Interviewer: What is the target, and where does the binder sit?

Designer: It is phage repressor protein C from Azotobacter, possibly just one domain of it. A nanobody covers a site of loops, strands and a helix, mixing hydrophobic and acidic side chains. All structures and binding effects here are computed predictions, not measurements.

Interviewer: The target sequence is: MSTWYEQAKARMRERQISQEQMAERMGVTQGAIGHWLNGRREPKLEVINQMLELLDLPPLVVTAPPAESEETPLVHEGKLEPSAFRRAPMKGIAQLGPDGYWDVLDYADGWVDIPSSDPDAYSLRVRGDSMSPAIRDGWAIWCEPNRDPVSGEYVMVRRTNGQQMVKELLYANSECVSLMSINASYGRLTIPWSEIEHIHPVGGIVPPSKISY

The starting nanobody is: EVQLLESGGGEVQPGGSLRLSCAASGFNIIFSNLSWYRQAPGKQREWVSIIYINGSTEYAESVKGRFTISRDNAKNTLYLQMSSLRAEDTAVYYCARKNSGKRPPDYPASYLYWGQGTLVTVKP

The predicted pose of the binder on its target:
């Protein structure tokens, strides 16, 4: 499918309408028309549709995510990247617990397609706004439990007492793990290894439109 | 690339001692649960011991009280101190890195990465 400005340009050629004539009809400069028709700048939707109407072309509409382009056969495209994509099952819902740590519920529906070779990768739906604006309500995170955590990135930590949390990893040494709260109001937390059941790197954060069912 | 390389195997008399080492590369052992396994000739692989990232340890009943698992995080190395060795301890010993899943440590399917092994022979 050609772009709107390619269609407009073709219809202008068909009808022998110059860029100068279009600019006059629309009340803009010829330079603006040139930028729009060459894809260098995009005008507001109303202006696009004004041009399309003058050319007897259908208007653009704002719609739900484009199932409207046909589709795109998203399934077909999952194999085109150089790295493997993997379906990370939704293992639960992460929400702020009563003691300021996240709780992970044991069930949720769906999955997220992720660029990971970790066969045990999983995802969690985020509930609430305790990590906003970095991670918003209804968003998901995905974790790669078989990879090493990296300083400066987020980790999912489960403590031996059952508490779970998502924090930024500052460092780890032979004695402890030092973490920073994602919400800047809460500061730093250092946990001895004796209190950690597992620590999994967070590989990414995805919006709800990328969660599949 | 993740690699595990065992060393320290050899021949020993009954009642003797050996210390096995497993040098890890491509990952940091402080983030991993690590096990020793062994395989006697003609037998299936048998779990021996695990050390968890929190420092806790578990042992197979057959080695409890005789073997000690430990690690040196600075050297990125896992150890198995074996004492009071018996003929039935003769095997190729492997180190392995456990997946994060909930499966028990005594299931070999819990492990993605294995070393090539080191032979321990307890002479009669």

How do they meet?

Designer: In the binder's CDR1, N28 makes a backbone hydrogen bond to target D148, while I30 and F31 lie against target A172 and W193. CDR2's I53 also meets W193. In CDR3, R97 pairs with target D148, and L112 rests on target P119 and N146.

Interviewer: Trial 1 makes the binder substitutions I30L and L112Q. What happens?

Designer: The score is about level with the parent, meaning the best design so far, so neither is kept. Leucine adds target V61 and N173, but glutamine only grazes target P119, and binder R97 loses its salt bridge. These effects may cancel.

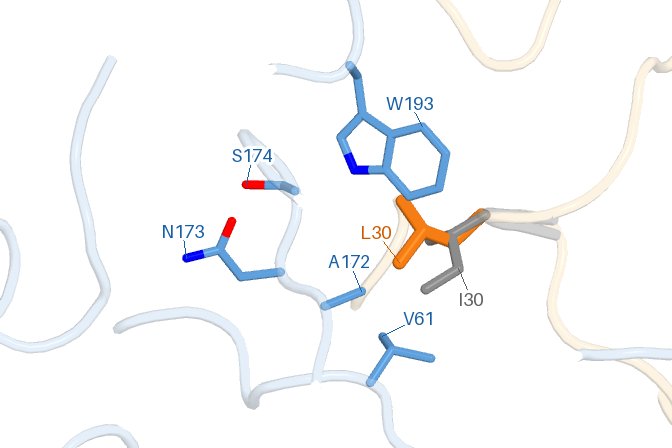
I30L near target V61, A172 and W193, with the old binder overlaid on the new pose, the old side chain gray, the new orange and target residues blue. These views use one predicted model apiece and draw its polar contacts as dashes; only those that persist from model to model count as bonds in the text.

Interviewer: Trial 2 tries F27N in CDR1 and N54I in CDR2.

Designer: That is a predicted loss. Binder F27 had skimmed target D148, and N54 lay against target S194. The variant cannot be placed reliably, so contacts offer no explanation.

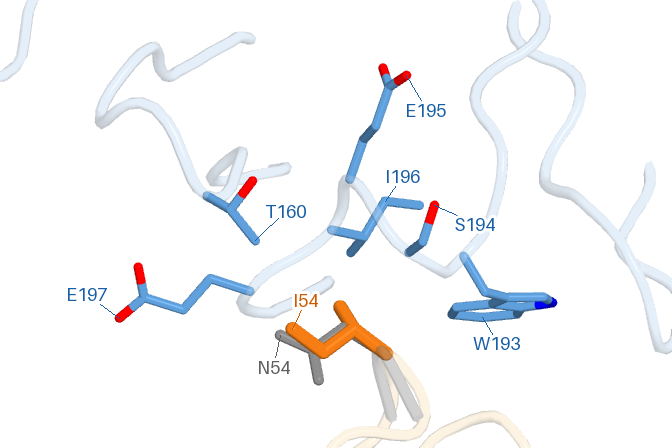
N54I overlaid on the parent's pose, near target T160 and S194.

Interviewer: Trial 3 combines I30M with N99R in CDR3.

Designer: It is far superior by the score and becomes the parent. Methionine keeps isoleucine's contacts. Where asparagine merely brushed target D120 and N146, arginine forms a salt bridge with D120. That charge pair probably drives the gain, though the substitutions came together.

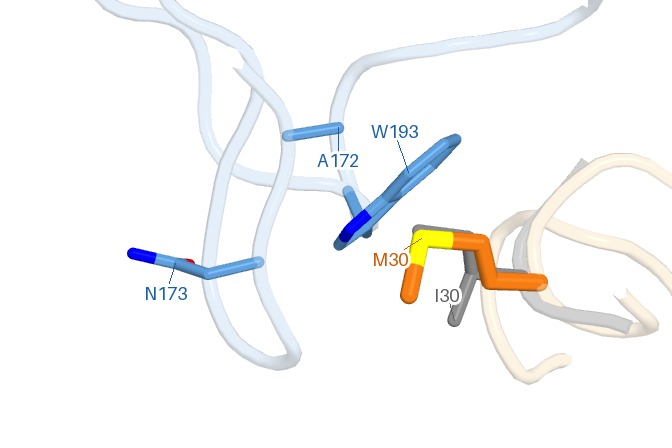
I30M beside target A172, N173 and W193.

Interviewer: What about F27N and I53L in trial 4?

Designer: Predicted binding hardly changes, and the parent stays. Binder position 27 remains peripheral. Leucine holds target W193 while trading E197 and H198 for I196, so either aliphatic shape seems acceptable.

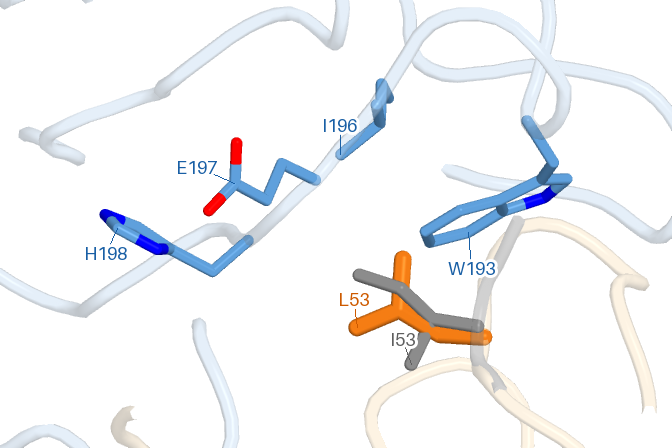
I53L near target W193 and I196, with the old binder overlaid.

Interviewer: Trial 5 brings F31L and L112A.

Designer: They are predicted to diminish binding sharply. Binder F31 had covered target D148, P149, A172 and W193. Shrinking both side chains plausibly removes too much packing, but there is no trustworthy pose to check.

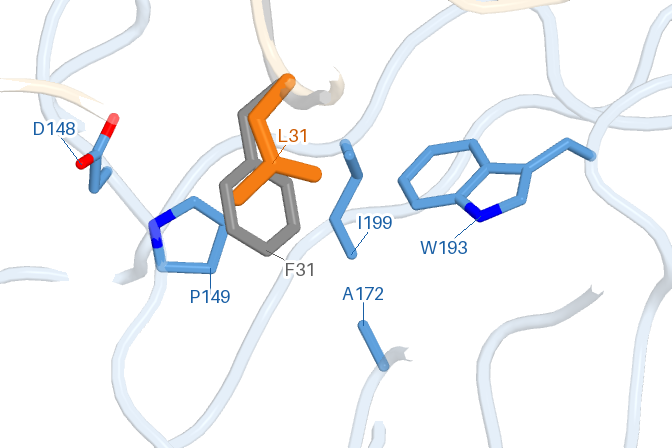
F31L overlaid on the parent's pose, near target P149 and W193.

Interviewer: And N54T with R99Y in trial 6?

Designer: The pair is inferior by the score. Threonine still touches target S194. Tyrosine leans on target P119, which binder L112 leaves, and has no charge to pair with target D120, the likelier problem.

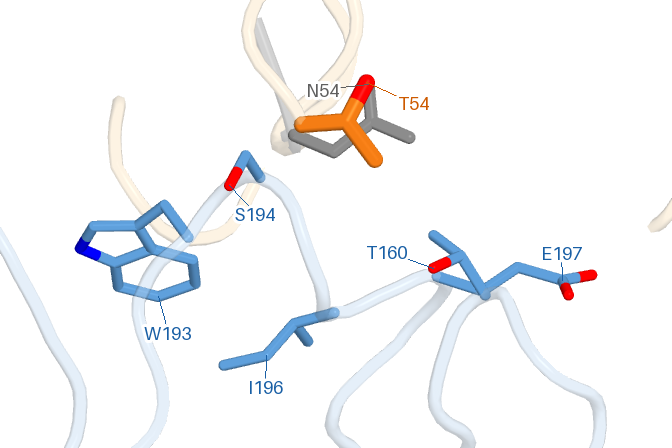
N54T beside target T160 and S194.

Interviewer: Trial 7 changes two neighbours, with F27A and N28H.

Designer: The score is essentially unchanged. Alanine, like phenylalanine, scarcely reaches target D148, and histidine preserves the bond to it, as suits a backbone interaction. Binder R97 loses its hydrogen bond to the backbone of target N146.

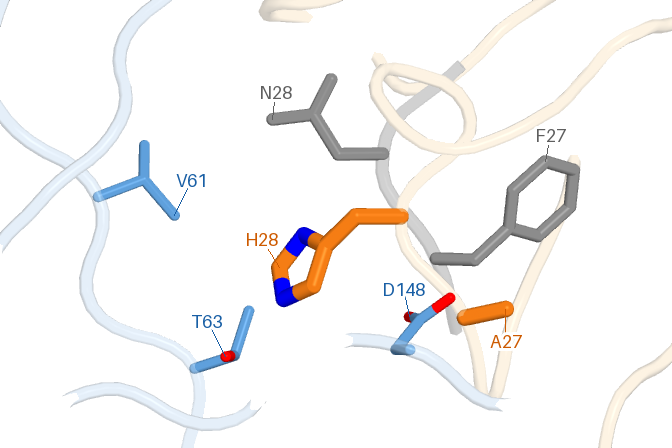
N28H and F27A near target V61, T63 and D148.

Interviewer: How do M30I and R99K fare in trial 8?

Designer: They give a predicted loss. Isoleucine keeps target W193 and swaps A172 for V61. Lysine is positive but only grazes target D120, and binder L112 leaves target P119. Arginine's longer reach and broad guanidinium group may matter beyond charge.

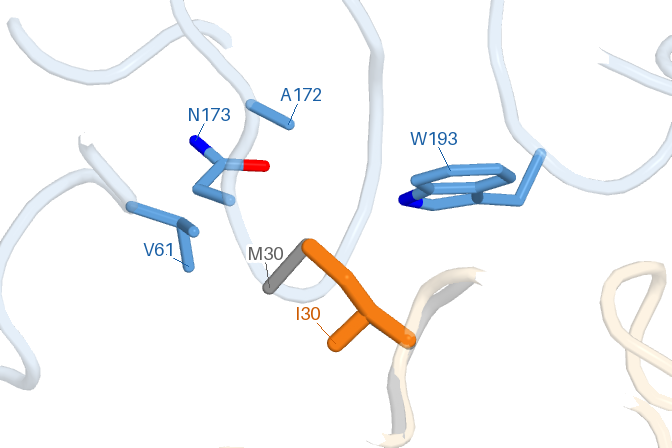
M30I near target V61 and W193, with the old binder overlaid.

Interviewer: Trial 9 introduces M30P and L112P.

Designer: These are predicted to diminish binding. Binder P30 retains only target W193, and P112 has no lasting contact. The pose shifts, making new contacts elsewhere but breaking binder R97's salt bridge. Proline's rigid backbone may suit one or both loops poorly.

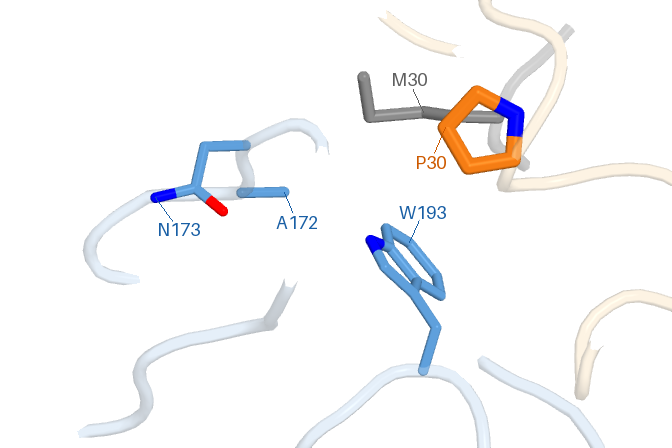
M30P beside target A172 and W193.

Interviewer: Trial 10 pairs M30W with S100M in CDR3.

Designer: There is no clear predicted gain or loss. Tryptophan spreads onto target N173 and S174, while methionine gives up serine's packing and hydrogen bond with target H200. In the shifted pose, the extra surface may offset that.

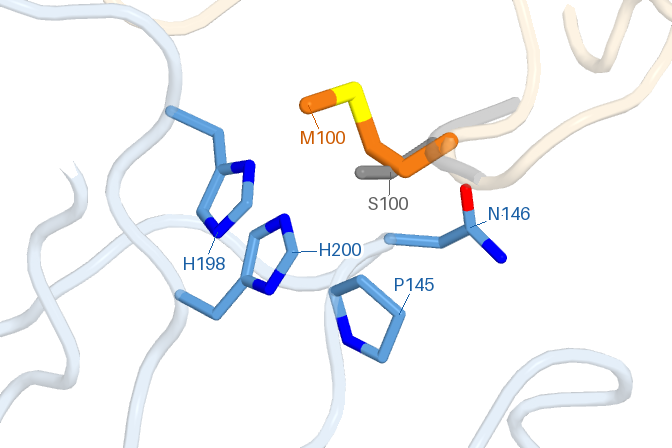
S100M near target P145, N146 and H200, with the old binder overlaid.

Interviewer: What do F31Y and L112I do in trial 11?

Designer: They roughly tie with the parent by the score. Both retain their contacts despite a shifted pose, and tyrosine adds target I199. Preserving the aromatic ring and aliphatic bulk appears sufficient.

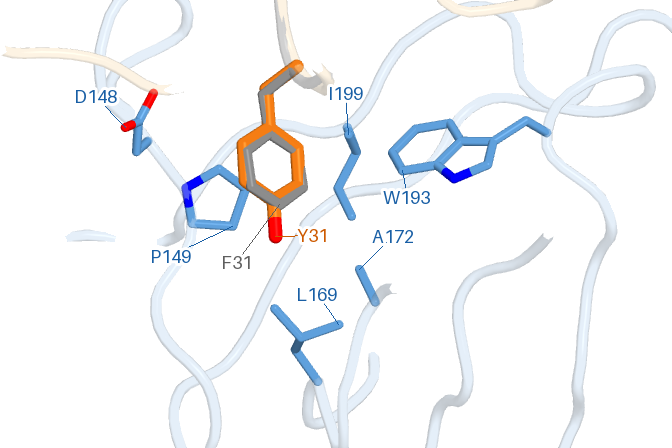
F31Y among target P149, W193 and I199.

Interviewer: Trial 12 uses M30L and R99M.

Designer: The predicted loss is large. Leucine keeps the old packing and adds target N173. Methionine at 99 is long but neutral, so the salt bridge to target D120 disappears, probably the main cost. Binder L112 also slips off target P119.

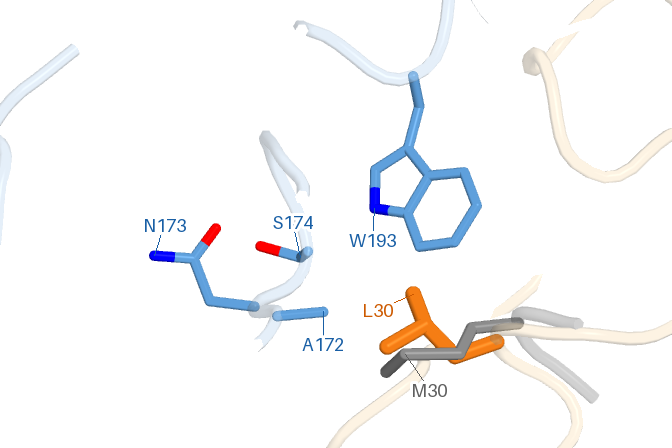
M30L beside target A172, N173 and W193.

Interviewer: And trial 13, I53L with R99K?

Designer: It is inferior by the score. Leucine again meets target W193 and I196, as was tolerated in trial 4. That points to lysine, which again fails to bridge to target D120.

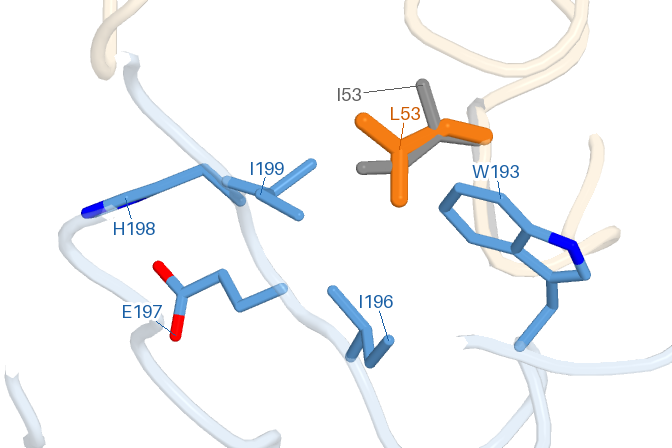
I53L beside target W193 and I196.

Interviewer: Trial 14 makes R99N and L112H.

Designer: Together they are predicted to diminish binding greatly. Restoring asparagine removes the bridge to target D120, and histidine touches target P119 but not N146. The pose moves and binder R97's bridge breaks too, so lost charge pairing is a plausible cause.

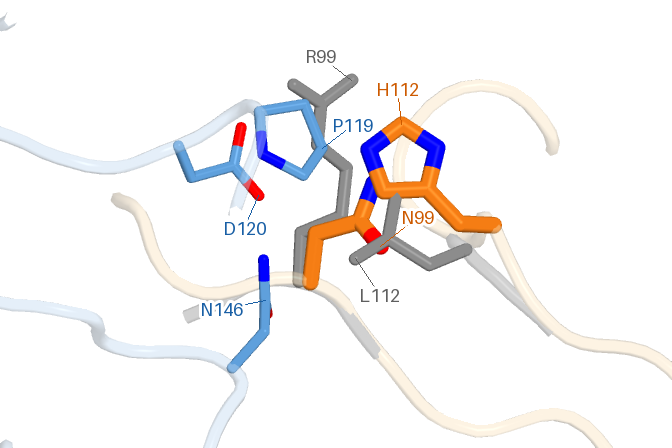
L112H and R99N near target P119, D120 and N146, with the old binder overlaid.

Interviewer: What of M30I and R97Q in trial 15?

Designer: The score holds about steady. Isoleucine packs much as methionine did. Glutamine forfeits both the bridge to target D148 and the bond to N146, suggesting these matter less than the bridge to D120.

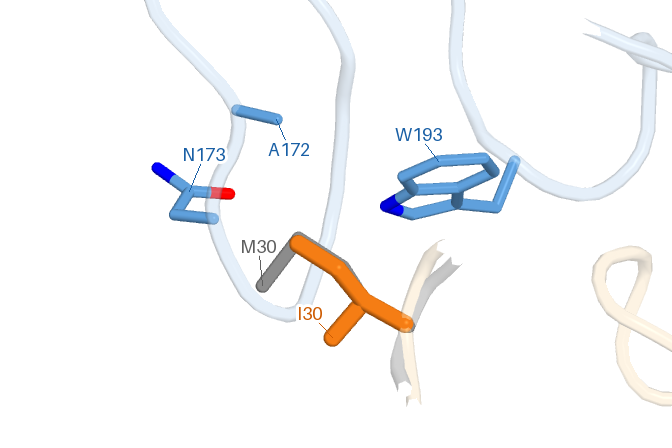
M30I near target A172 and W193, with the old binder overlaid.

Interviewer: Trial 16 tries R97W and L112G.

Designer: This is a predicted loss, leaving the trial 3 design as parent. Tryptophan rests against target N146 without arginine's polar bonds, glycine makes no stable contact, and binder F31 leaves target D148. Since R97 seemed replaceable, glycine may be the costlier substitution.

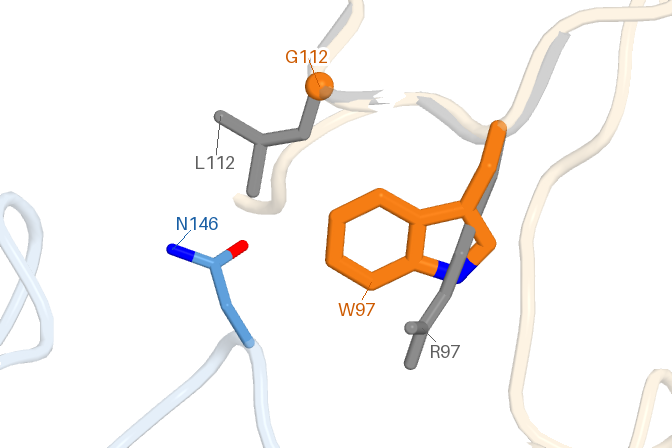
R97W and L112G near target N146, with the old binder overlaid.

Interviewer: Trial 17 combines S32A in CDR1 with G101L in CDR3.

Designer: They are predicted to boost binding, and both are carried forward. Binder position 32 makes no consistent contact either way. Leucine reaches target Y122 and P145, where glycine offered no side chain. Covering those rings probably helps, even as the pose shifts and binder R97's bridge opens, though alanine could contribute indirectly.

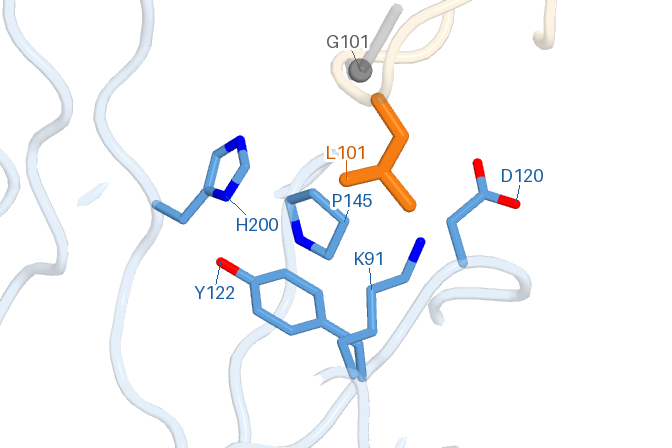
G101L near target Y122 and P145, with the old binder overlaid.

Interviewer: Trial 18 makes I53H and R97D.

Designer: It is far inferior by the score to the new parent. No dependable pose emerges, so reasons are tentative. Histidine brings polarity where isoleucine met target W193, and aspartate, replacing the arginine bonded to target N146, could repel target D148.

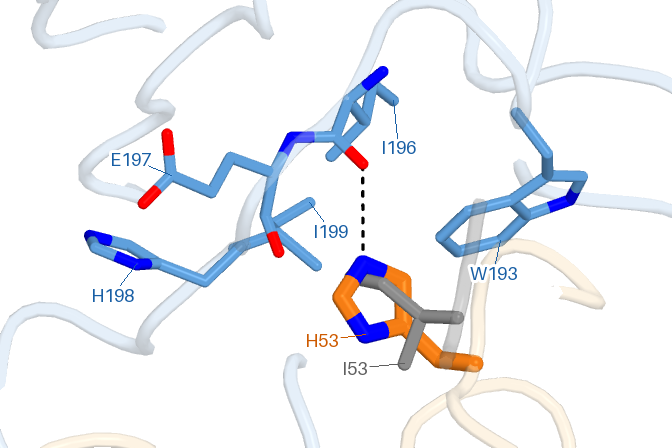
I53H near target W193, E197 and H198.

Interviewer: Which design is best overall?

Designer: The one from trial 17, carrying I30M, S32A, N99R and G101L, a large predicted gain over the start. Its sequence is: EVQLLESGGGEVQPGGSLRLSCAASGFNIMFANLSWYRQAPGKQREWVSIIYINGSTEYAESVKGRFTISRDNAKNTLYLQMSSLRAEDTAVYYCARKRSLKRPPDYPASYLYWGQGTLVTVKP

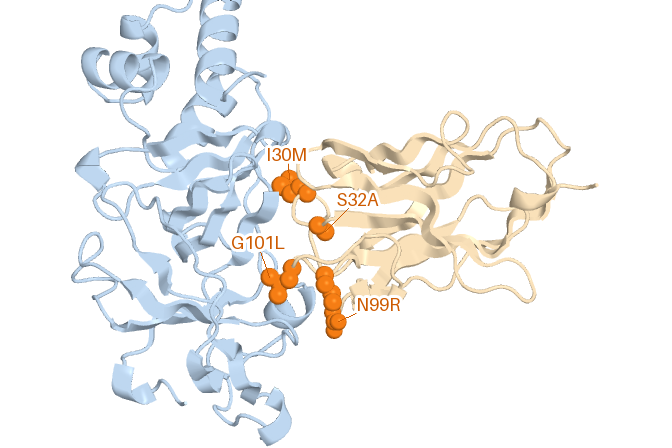
The final complex, with the target pale blue, the binder pale orange and the substituted side chains as orange spheres.

Interviewer: What does this target want from a binder?

Designer: The predictions favor arginine at binder position 99, facing target D120; every variant replacing it fell back, even with lysine. They also favor leucine at 101 against target Y122 and P145. Around target W193, they support a hydrophobic binder residue at 30, an aromatic at 31 and an aliphatic at 53. Leucine or isoleucine at 112 suits target P119, while binder positions 27 and 28 look permissive.

They argue against proline at 30 or 112, shrinking 31 or 112, isoleucine at 54, histidine at 53 and an acid at 97, although each was seen only alongside another substitution.